# Side-chain substitutions in a minibinder against a DUF3168 domain-containing protein

The target is a DUF3168 domain-containing protein.

Target sequence: MAESSEYELELAVMARVKADASFAGYCANRFFDRVPDNFSTFPYVAFGPSDNTPDDADCVYADEITFQIDVYSRGSGEAYGSAQVKKIASIIKKLLHDAEFSLTDNALANIQHRITRFRRESDGATNRAIMTFIATVELGD

Starting binder: NEEERSNARLLEMARARYEALLANPEGITEKDIEMFAELIEFVEERPEEFSEELLEELREFYEELLEARRAAQ

Structure prediction before any mutation:
């Protein structure tokens, strides 16, 4: 994939989160762009919807990217209630809020956590965190 | 069971990272090794969730990475 700001940002976010030991302890490699059909190994994390809006300034081309990360947890112990999903959300927030990391063709100017909402899914058993982030990415030439 | 599958998947992920690092020992960084040390601590703190076998394997990966980096320097 070439110089897409959205794609580069998603790759970098996923790589950064998957490199973290605490994330790996809960989720191993289970950070998906698209969750496999009938996937049933918890906990796991996936990207949700994203938006890209041009945010150009004087002689600087940039994109403002709003994206969502979903955390899914179910089972026993900490996963029976909301403790596990909250702990995983906290890890992801700490990894990304005000984070500085490199992209390939583009440059991350800033990334901010905006909001997390917690809910129980309609199956009564799955806990979900819905996390929204906003990033400004300066476009390369 | 669920717990056994979770341990196996964590070990599978850790082994894959370990093997990738050993393929280029000159490229092993302190952060790469620290990731394993932190994962070991995470597992040690949760004995009800993680087996002793997993912990022993992680420690072996850690020690081998330390040795490989030392030998490459």
């Amino acid at each position: 994939m070439a110089e897409s700001s959205e794609y580069e940002l998603e790759l970098a976010v996923m790589a950064r989160v998957k490199a973290d030991a605490s994330f790996a302890g809960y989720c191993a490699n289970r950070f998906f762009d698209r969750v496999p059909d009938n996937f049933s190994t918890f906990p796991y994390v996936a990207f949700g919807p994203s938006d890209n809006t041009p945010d150009d300034a004087d002689c600087v081309y940039a994109d403002e990217i709003t994206f969502q990360i979903d955390v899914y947890s179910r089972g026993s112990g900490e996963a029976y209630g909301s403790a596990q999903v909250k702990k995983i959300a906290s890890i992801i927030k700490k990894l990304l809020h005000d984070a500085e990391f490199s992209l390939t063709d583009n440059a991350l100017a800033n990334i901010q956590h905006r909001i997390t909402r917690f809910r129980r899914e309609s199956d009564g058993a799955t806990n979900r965190a819905i996390m929204t982030f906003i990033a400004t990415v300066e476009l390369g030439d | 069971n669920e717990e056994e599958r979770s341990n196996a998947r964590l070990l599978e992920m850790a082994r894959a990272r370990y093997e990738a690092l050993l393929a280029n020992p000159e490229g092993i960084t302190e952060k790469d090794i620290e990731m394993f040390a932190e994962l070991i601590e995470f597992v040690e703190e949760r004995p009800e969730e993680f087996s002793e076998e997993l912990l022993e394997e992680l420690r072996e990966f850690y020690e081998e990475l330390l040795e490989a980096r030392r030998a490459a320097q």

None of these binders was made or tested, so all structures and binding effects are predictions.

## 1. S6N and R9Y

Both sites lie in the binder's first helix. Ser6 had no consistent contact, while Arg9 lay against the target's Thr41 and hydrogen-bonded to it. Introduced together, the substitutions were a large setback for predicted binding, and the starting binder remained the incumbent.

The variant could not be placed reliably on the target. Losing the hydrogen bond may have mattered, but either substitution could have been responsible.

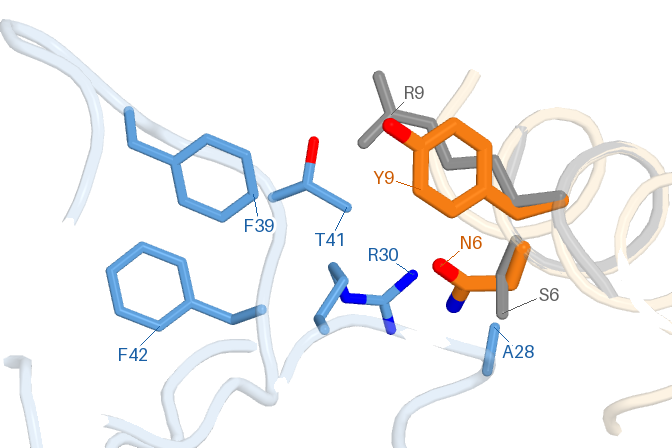
R9Y and S6N overlaid on the earlier pose near target Ala28, Arg30, Phe39 and Thr41, with old side chains gray, new ones orange and target residues blue. These views use one predicted model apiece and draw its polar contacts as dashes; the discussion ignores those that don't recur across predictions.

## 2. M35F and E38K

In the binder's second helix, Met35 rested on the target's Ala21, which Glu38 only grazed. The pair left the predicted hold on the target much tighter, and this design became the incumbent.

Phe35 spread across the target's Ala19, Asp20, Ala21 and Ala24, while Lys38 still only grazed Ala21. Alanines leave a shallow, nonpolar surface that a flat ring can cover well. That makes Phe35 the likelier contributor, although the charge reversal at 38 may also have helped.

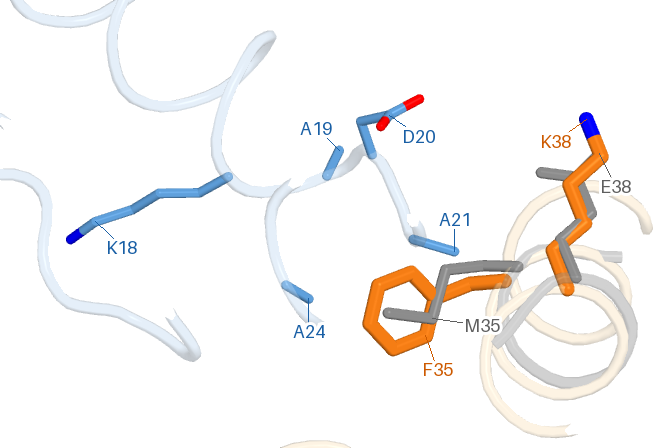
M35F and E38K beside target Ala19, Asp20, Ala21 and Ala24.

## 3. R9E and F42M

The binder's Arg9 leaned on the target's Thr41, and Phe42, in the second helix, covered target Ser22, Gly25 and Tyr26. With these substitutions applied, predicted binding was reduced, and the incumbent stayed.

Glu9 formed a salt bridge with the target's Arg30, and Met42 kept the same neighbors as the ring. The binder's Arg5 and Arg46 gained hydrogen bonds to target Ser40 and the Gly25 backbone, respectively, and its Lys38 settled against target Ala21. These gains did not explain the decline. Exposed polar contacts often pay little because water competes for them, and flexible methionine may have covered the helix less well.

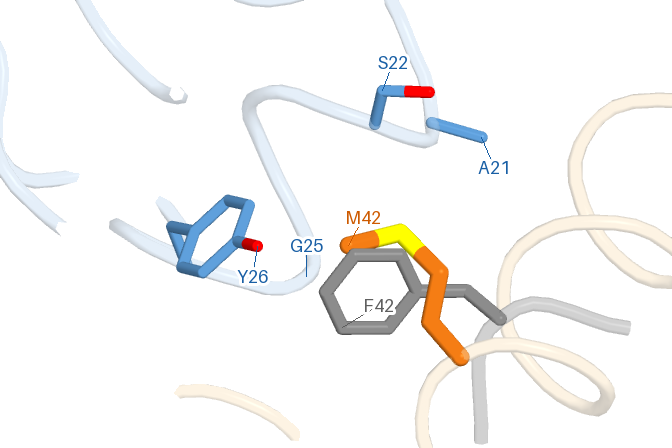
F42M beside target Ser22, Gly25 and Tyr26.

## 4. F35V and L39N

The binder's Phe35 covered the target's Ala19, Asp20, Ala21 and Ala24. One turn along, Leu39 brushed target Ala21, Ala24 and Gly25. This pair was a major setback for modelled binding and was dropped.

No dependable binding mode emerged. Valine lacks the reach of phenylalanine, asparagine would bring a polar amide to a nonpolar patch, and both are relatively poor helix formers. Any of these could have contributed.

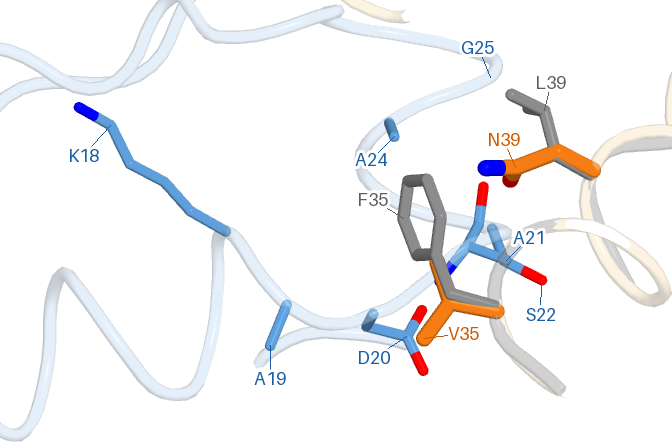
F35V and L39N overlaid on the earlier pose, by target Ala19, Ala21, Ala24 and Gly25.

## 5. R17K and F42M

Arg17, in the binder's first helix, lightly touched the target's Lys18 and Ala19, while Phe42 lay over target Ser22, Gly25 and Tyr26. The substitutions left the computed hold far looser than the incumbent's.

The variant's position on the target was uncertain. F42M had now appeared in two weaker designs, casting suspicion on the loss of the ring. Lysine kept the charge at 17, but it cannot reproduce arginine's hydrogen-bonding geometry.

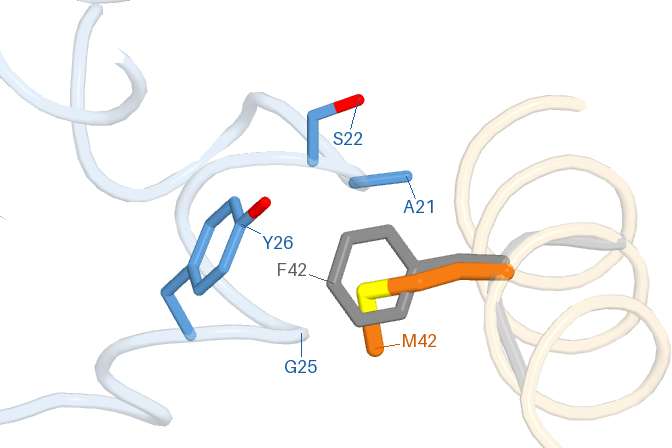
F42M overlaid on the earlier pose, by target Ser22, Gly25 and Tyr26.

## 6. R17H and F35Y

The binder's Arg17 sat at the edge of the target's Lys18 and Ala19, and Phe35 covered the neighboring alanine-rich patch. With both replaced, predicted binding fell sharply, so neither change was kept.

No trustworthy complex was obtained. Tyrosine adds only a hydroxyl, but burying one without a partner is costly. Histidine's shorter, mostly uncharged side chain was an equally possible cause.

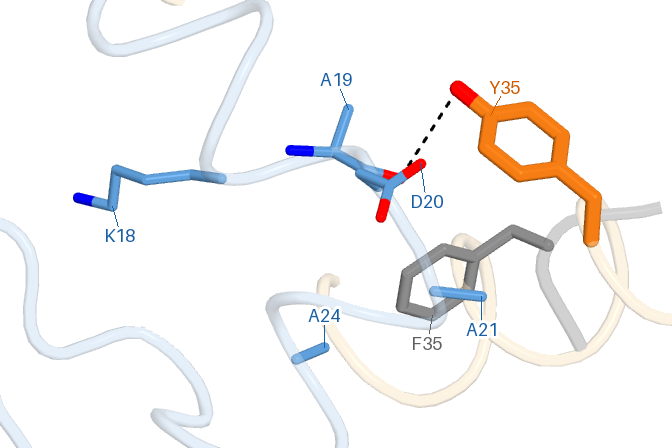
F35Y beside target Ala19, Asp20, Ala21 and Ala24.

## 7. L10N and F50L

Leu10, in the binder's first helix, skimmed the target's Ala24, Gly25 and Ala28. Phe50, in a binder loop, just reached target Gly25. These substitutions were a large setback for expected binding, and the incumbent stood.

The binder shifted on the target. Asn10 kept the same faint contacts, and Leu50 had no consistent partner. The original hydrophobic residues may have supported the binder's own fold, which would make them more important than their light contacts suggested.

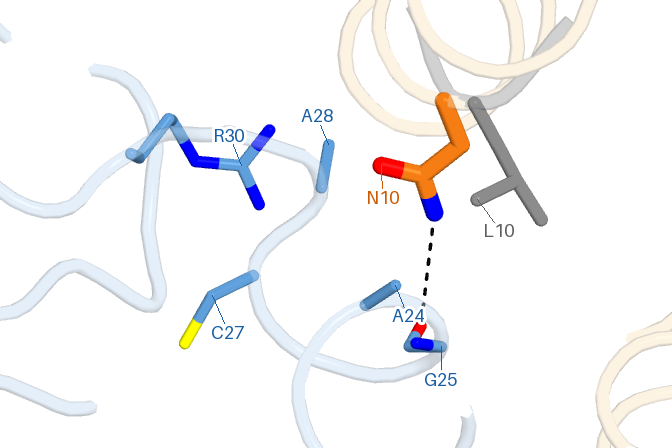
L10N beside target Ala24, Gly25 and Ala28.

## 8. M13Y and L39K

Met13, in the binder's first helix, rested against the target's Ala28, and Leu39 bordered target Ala21, Ala24 and Gly25. The pair left the predicted hold much looser and was discarded.

The model gave no clear placement. Like asparagine earlier, lysine put a polar group at 39, where a nonpolar one probably fits better. The effect of Tyr13 could not be separated from that.

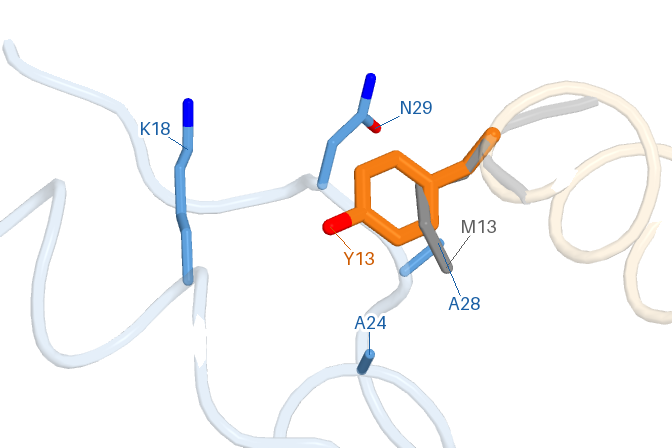
M13Y overlaid on the earlier pose, by target Ala24, Ala28 and Asn29.

## 9. R17L and L39V

The binder's Arg17 made glancing contact with the target's Lys18 and Ala19, as Leu39 did with target Ala21, Ala24 and Gly25. With these substitutions, modelled binding was greatly reduced, and the incumbent was retained.

The binder adopted a different pose, with Leu17 against the target's Ala15 and Lys18 and Val39 making no regular contact. Leucine may have favored a competing arrangement. Valine's poor showing also hinted that position 39 needs leucine's length or shape as well as its hydrophobicity.

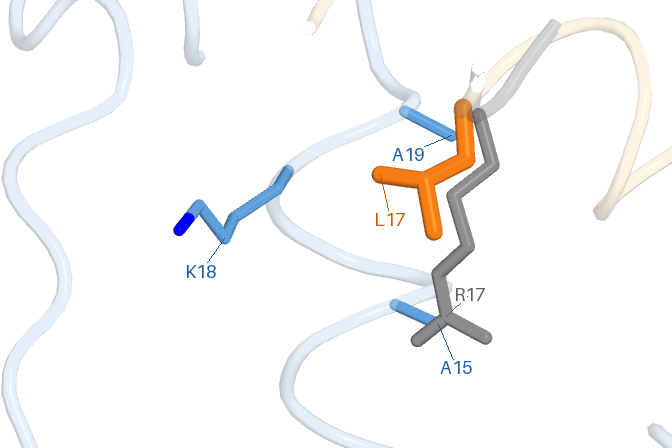
R17L beside target Ala15, Lys18 and Ala19, with the old binder overlaid on the new pose.

## 10. R17S and F42Y

The binder's Arg17 brushed the target's Lys18 and Ala19, and Phe42 sat on target Ser22, Gly25 and Tyr26. Changing both was a severe setback for predicted binding, and neither was carried forward.

The binding mode was unresolved, and the added hydroxyl at 42 may have fitted poorly. Lysine, histidine, leucine and serine at 17 had also all accompanied large losses. Arginine might therefore have a structural role, though each replacement came with another substitution.

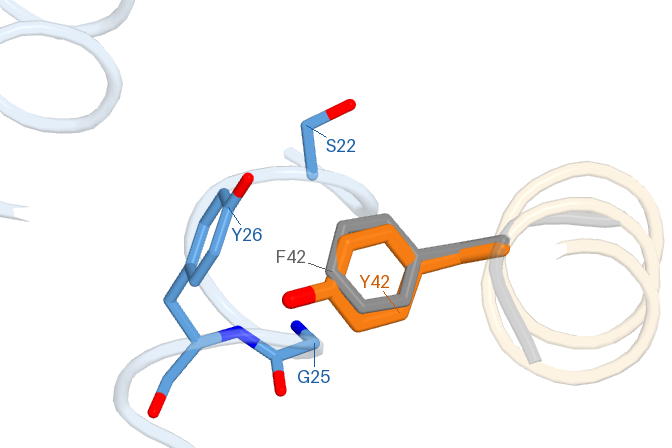
F42Y overlaid on the earlier pose, by target Ser22, Gly25 and Tyr26.

## 11. R9Y and M13F

A turn apart on the binder's first helix, Arg9 contacted the target's Thr41 and Met13 its Ala28. The substitutions left the predicted hold tighter. This design became the incumbent, carrying both along with M35F and E38K.

Tyr9 lay against the target's Ala28, Asn29, Arg30, Phe39 and Thr41 and hydrogen-bonded to Asn29. Phe13 joined it on target Ala28 and Asn29. The binder's Glu2 gained a salt bridge to target Arg74 and contact with Gly75, and its Arg5 hydrogen-bonded to the target's Ser40 backbone.

The rings probably covered these target loops more fully, with tyrosine also finding a polar partner. R9Y had been part of design 1 too, so that loss presumably reflected S6N or the absence of the later substitutions.

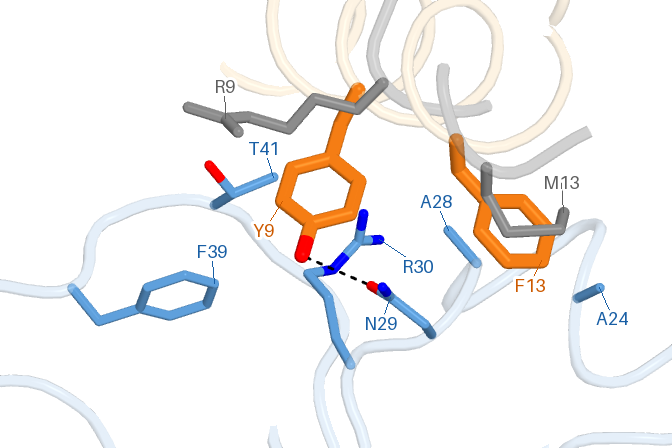
R9Y and M13F beside target Ala28, Asn29, Arg30, Phe39 and Thr41.

## 12. F13Q and F42I

The binder's Phe13 lay on the target's Ala28 and Asn29, and Phe42 on its Ser22, Gly25 and Tyr26. With both replaced, computed binding dropped steeply, leaving the incumbent in place.

The variant could not be docked convincingly. Glycine has no side chain, so the target's Gly25 likely offers a flat spot that suits a ring better than branched isoleucine. Polar glutamine may have cost packing at 13 as well.

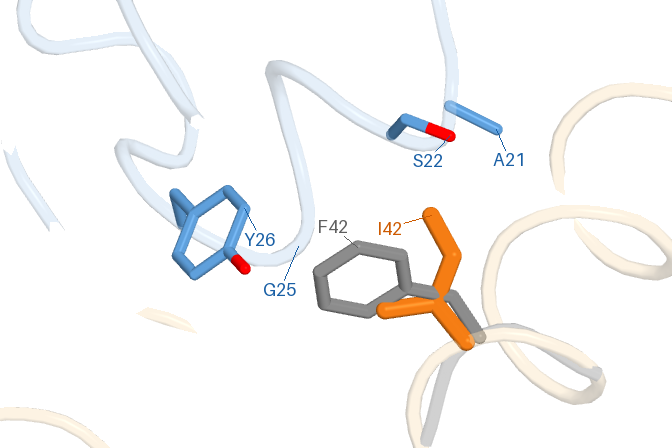
F42I overlaid on the earlier pose, by target Ser22, Gly25 and Tyr26.

## 13. R46H and F50M

In the loop after the binder's second helix, Arg46 grazed the target's Tyr26 and Phe50 its Gly25. The pair was a roughly neutral change for predicted binding and was not adopted.

His46 hydrogen-bonded to the target's Tyr26, while Met50 kept the faint contact with Gly25. Methionine may have been an adequate stand-in here, and the new hydrogen bond was either worth little or offset by a small loss.

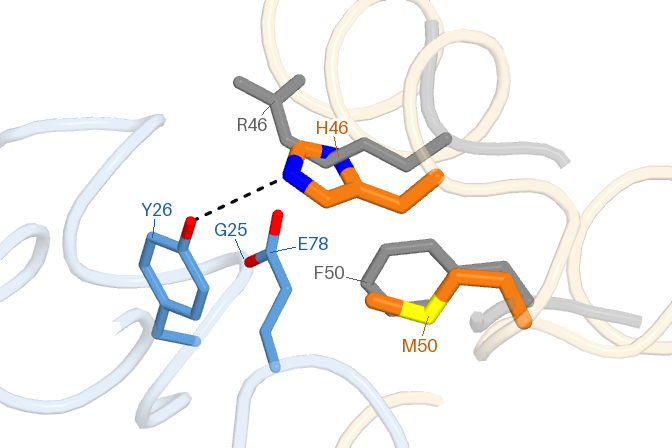
R46H and F50M beside target Gly25, Tyr26 and Glu78.

## 14. R46I and F50L

The same binder residues, Arg46 and Phe50, lay just within reach of the target's Tyr26 and Gly25, respectively. These substitutions left the expected hold far looser than the incumbent's.

No reliable pose was found. F50L had also featured in design 7, so leucine may fit this loop worse than phenylalanine or methionine. Isoleucine at 46 also gave up any side-chain hydrogen bonding.

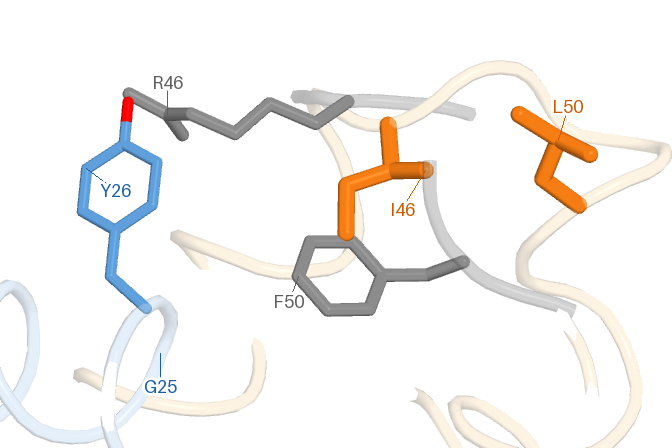
R46I and F50L overlaid on the earlier pose, by target Gly25 and Tyr26.

## 15. E2A and K38W

The binder's Glu2 formed a salt bridge with the target's Arg74 and lay against its Gly75. Lys38 only skimmed target Ala21. With this pair applied, predicted binding was much reduced, and the design was set aside.

Its placement was unreliable. Alanine cannot form the salt bridge, and bulky tryptophan may have crowded the target helix, but the two effects could not be told apart.

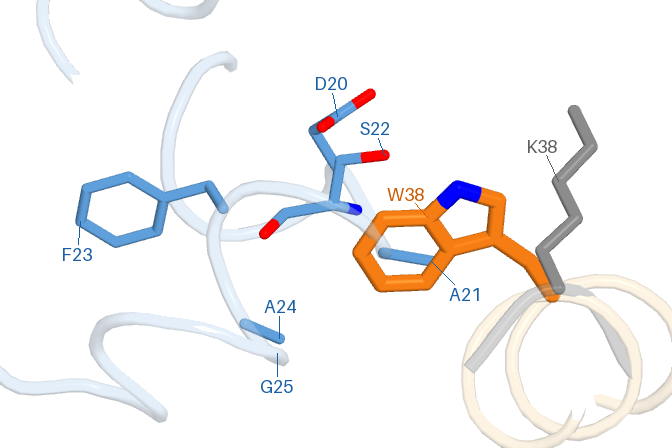
K38W overlaid on the earlier pose, by target Asp20, Ala21 and Ser22.

## 16. E3R and R46H

Glu3, near the start of the binder's first helix, brushed the target's Ser76, and Arg46 brushed its Tyr26. The pair was a large setback for modelled binding, so the incumbent remained.

No well-defined complex resulted. R46H had been tolerated alongside F50M, making E3R the stronger suspect. A positive charge there would oppose the helix dipole and might be repelled by the target's Arg74.

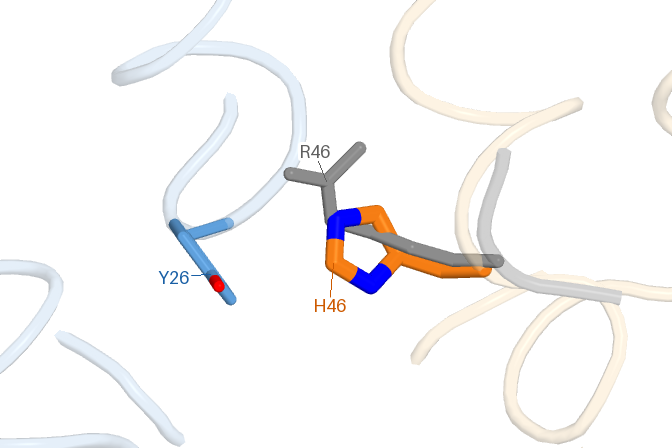
R46H overlaid on the earlier pose, by target Tyr26.

## 17. S6E and F50Y

The binder's Ser6 lightly touched the target's Tyr26, Arg30, Thr41, Phe42 and Pro43, and Phe50 grazed its Gly25. The substitutions left the predicted hold much looser and were not kept.

Glu6 retained those faint contacts and added target Gln84, while Tyr50 hydrogen-bonded to the target's Gly25 backbone. The binder's Lys38 closed on target Ala21, but its Glu2 lost contact with target Gly75. These changes did not clearly explain so large a loss. Possibly position 6 is too enclosed for a larger polar residue, which would also fit design 1.

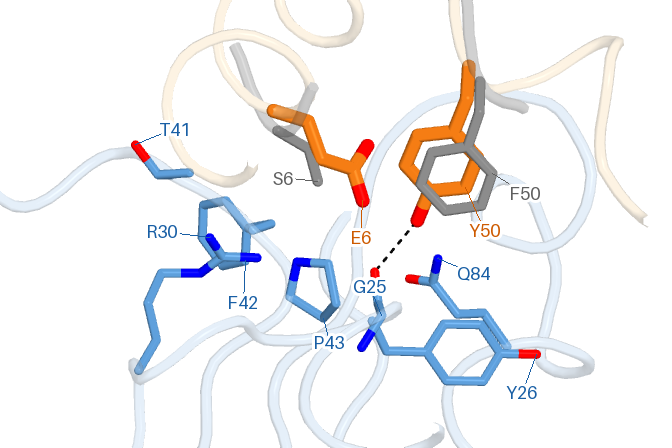
S6E and F50Y beside target Gly25, Tyr26, Arg30, Thr41, Phe42 and Pro43.

## The best design and what this target favors

Design 11 was the best overall. It carried R9Y, M13F, M35F and E38K, had a confidently modelled interface, and was predicted to bind far better than the starting binder.

Final sequence: NEEERSNAYLLEFARARYEALLANPEGITEKDIEFFAKLIEFVEERPEEFSEELLEELREFYEELLEARRAAQ

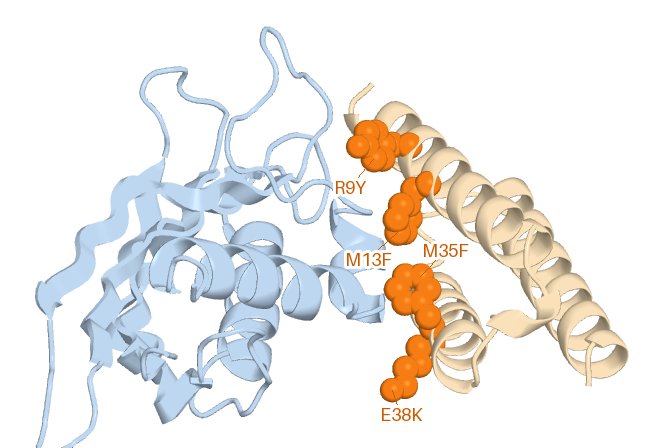
The final complex, with the target pale blue, the binder pale orange and side chains that differ from the start as orange spheres.

The predictions favored aromatic coverage of the target's small residues and adjoining loops. The binder's Phe35 covered target Ala19, Ala21 and Ala24, and its Phe42 covered target Ser22, Gly25 and Tyr26. Binder Tyr9 and Phe13 shared the target's Ala28 and Asn29, with the tyrosine hydrogen-bonding to Asn29 and extending to Arg30, Phe39 and Thr41. At the edge, the binder's acidic Glu2 paired with target Arg74, and its Arg5 donated a hydrogen bond to the target's Ser40 backbone. Binder Glu49 remained near the target's like-charged Glu78, a possible repulsion that no design addressed.

Because substitutions always came in pairs, the cautions are inferences. The predictions favored keeping the binder's small Ser6, acidic Glu3, Leu10, Arg17 and Leu39, despite their light contacts. They argued against tyrosine or nonaromatic residues at binder positions 35 and 42, tryptophan at 38 and leucine at 50. New hydrogen bonds and salt bridges were no guarantee of a predicted gain, and both advances came with rings that covered more of the target.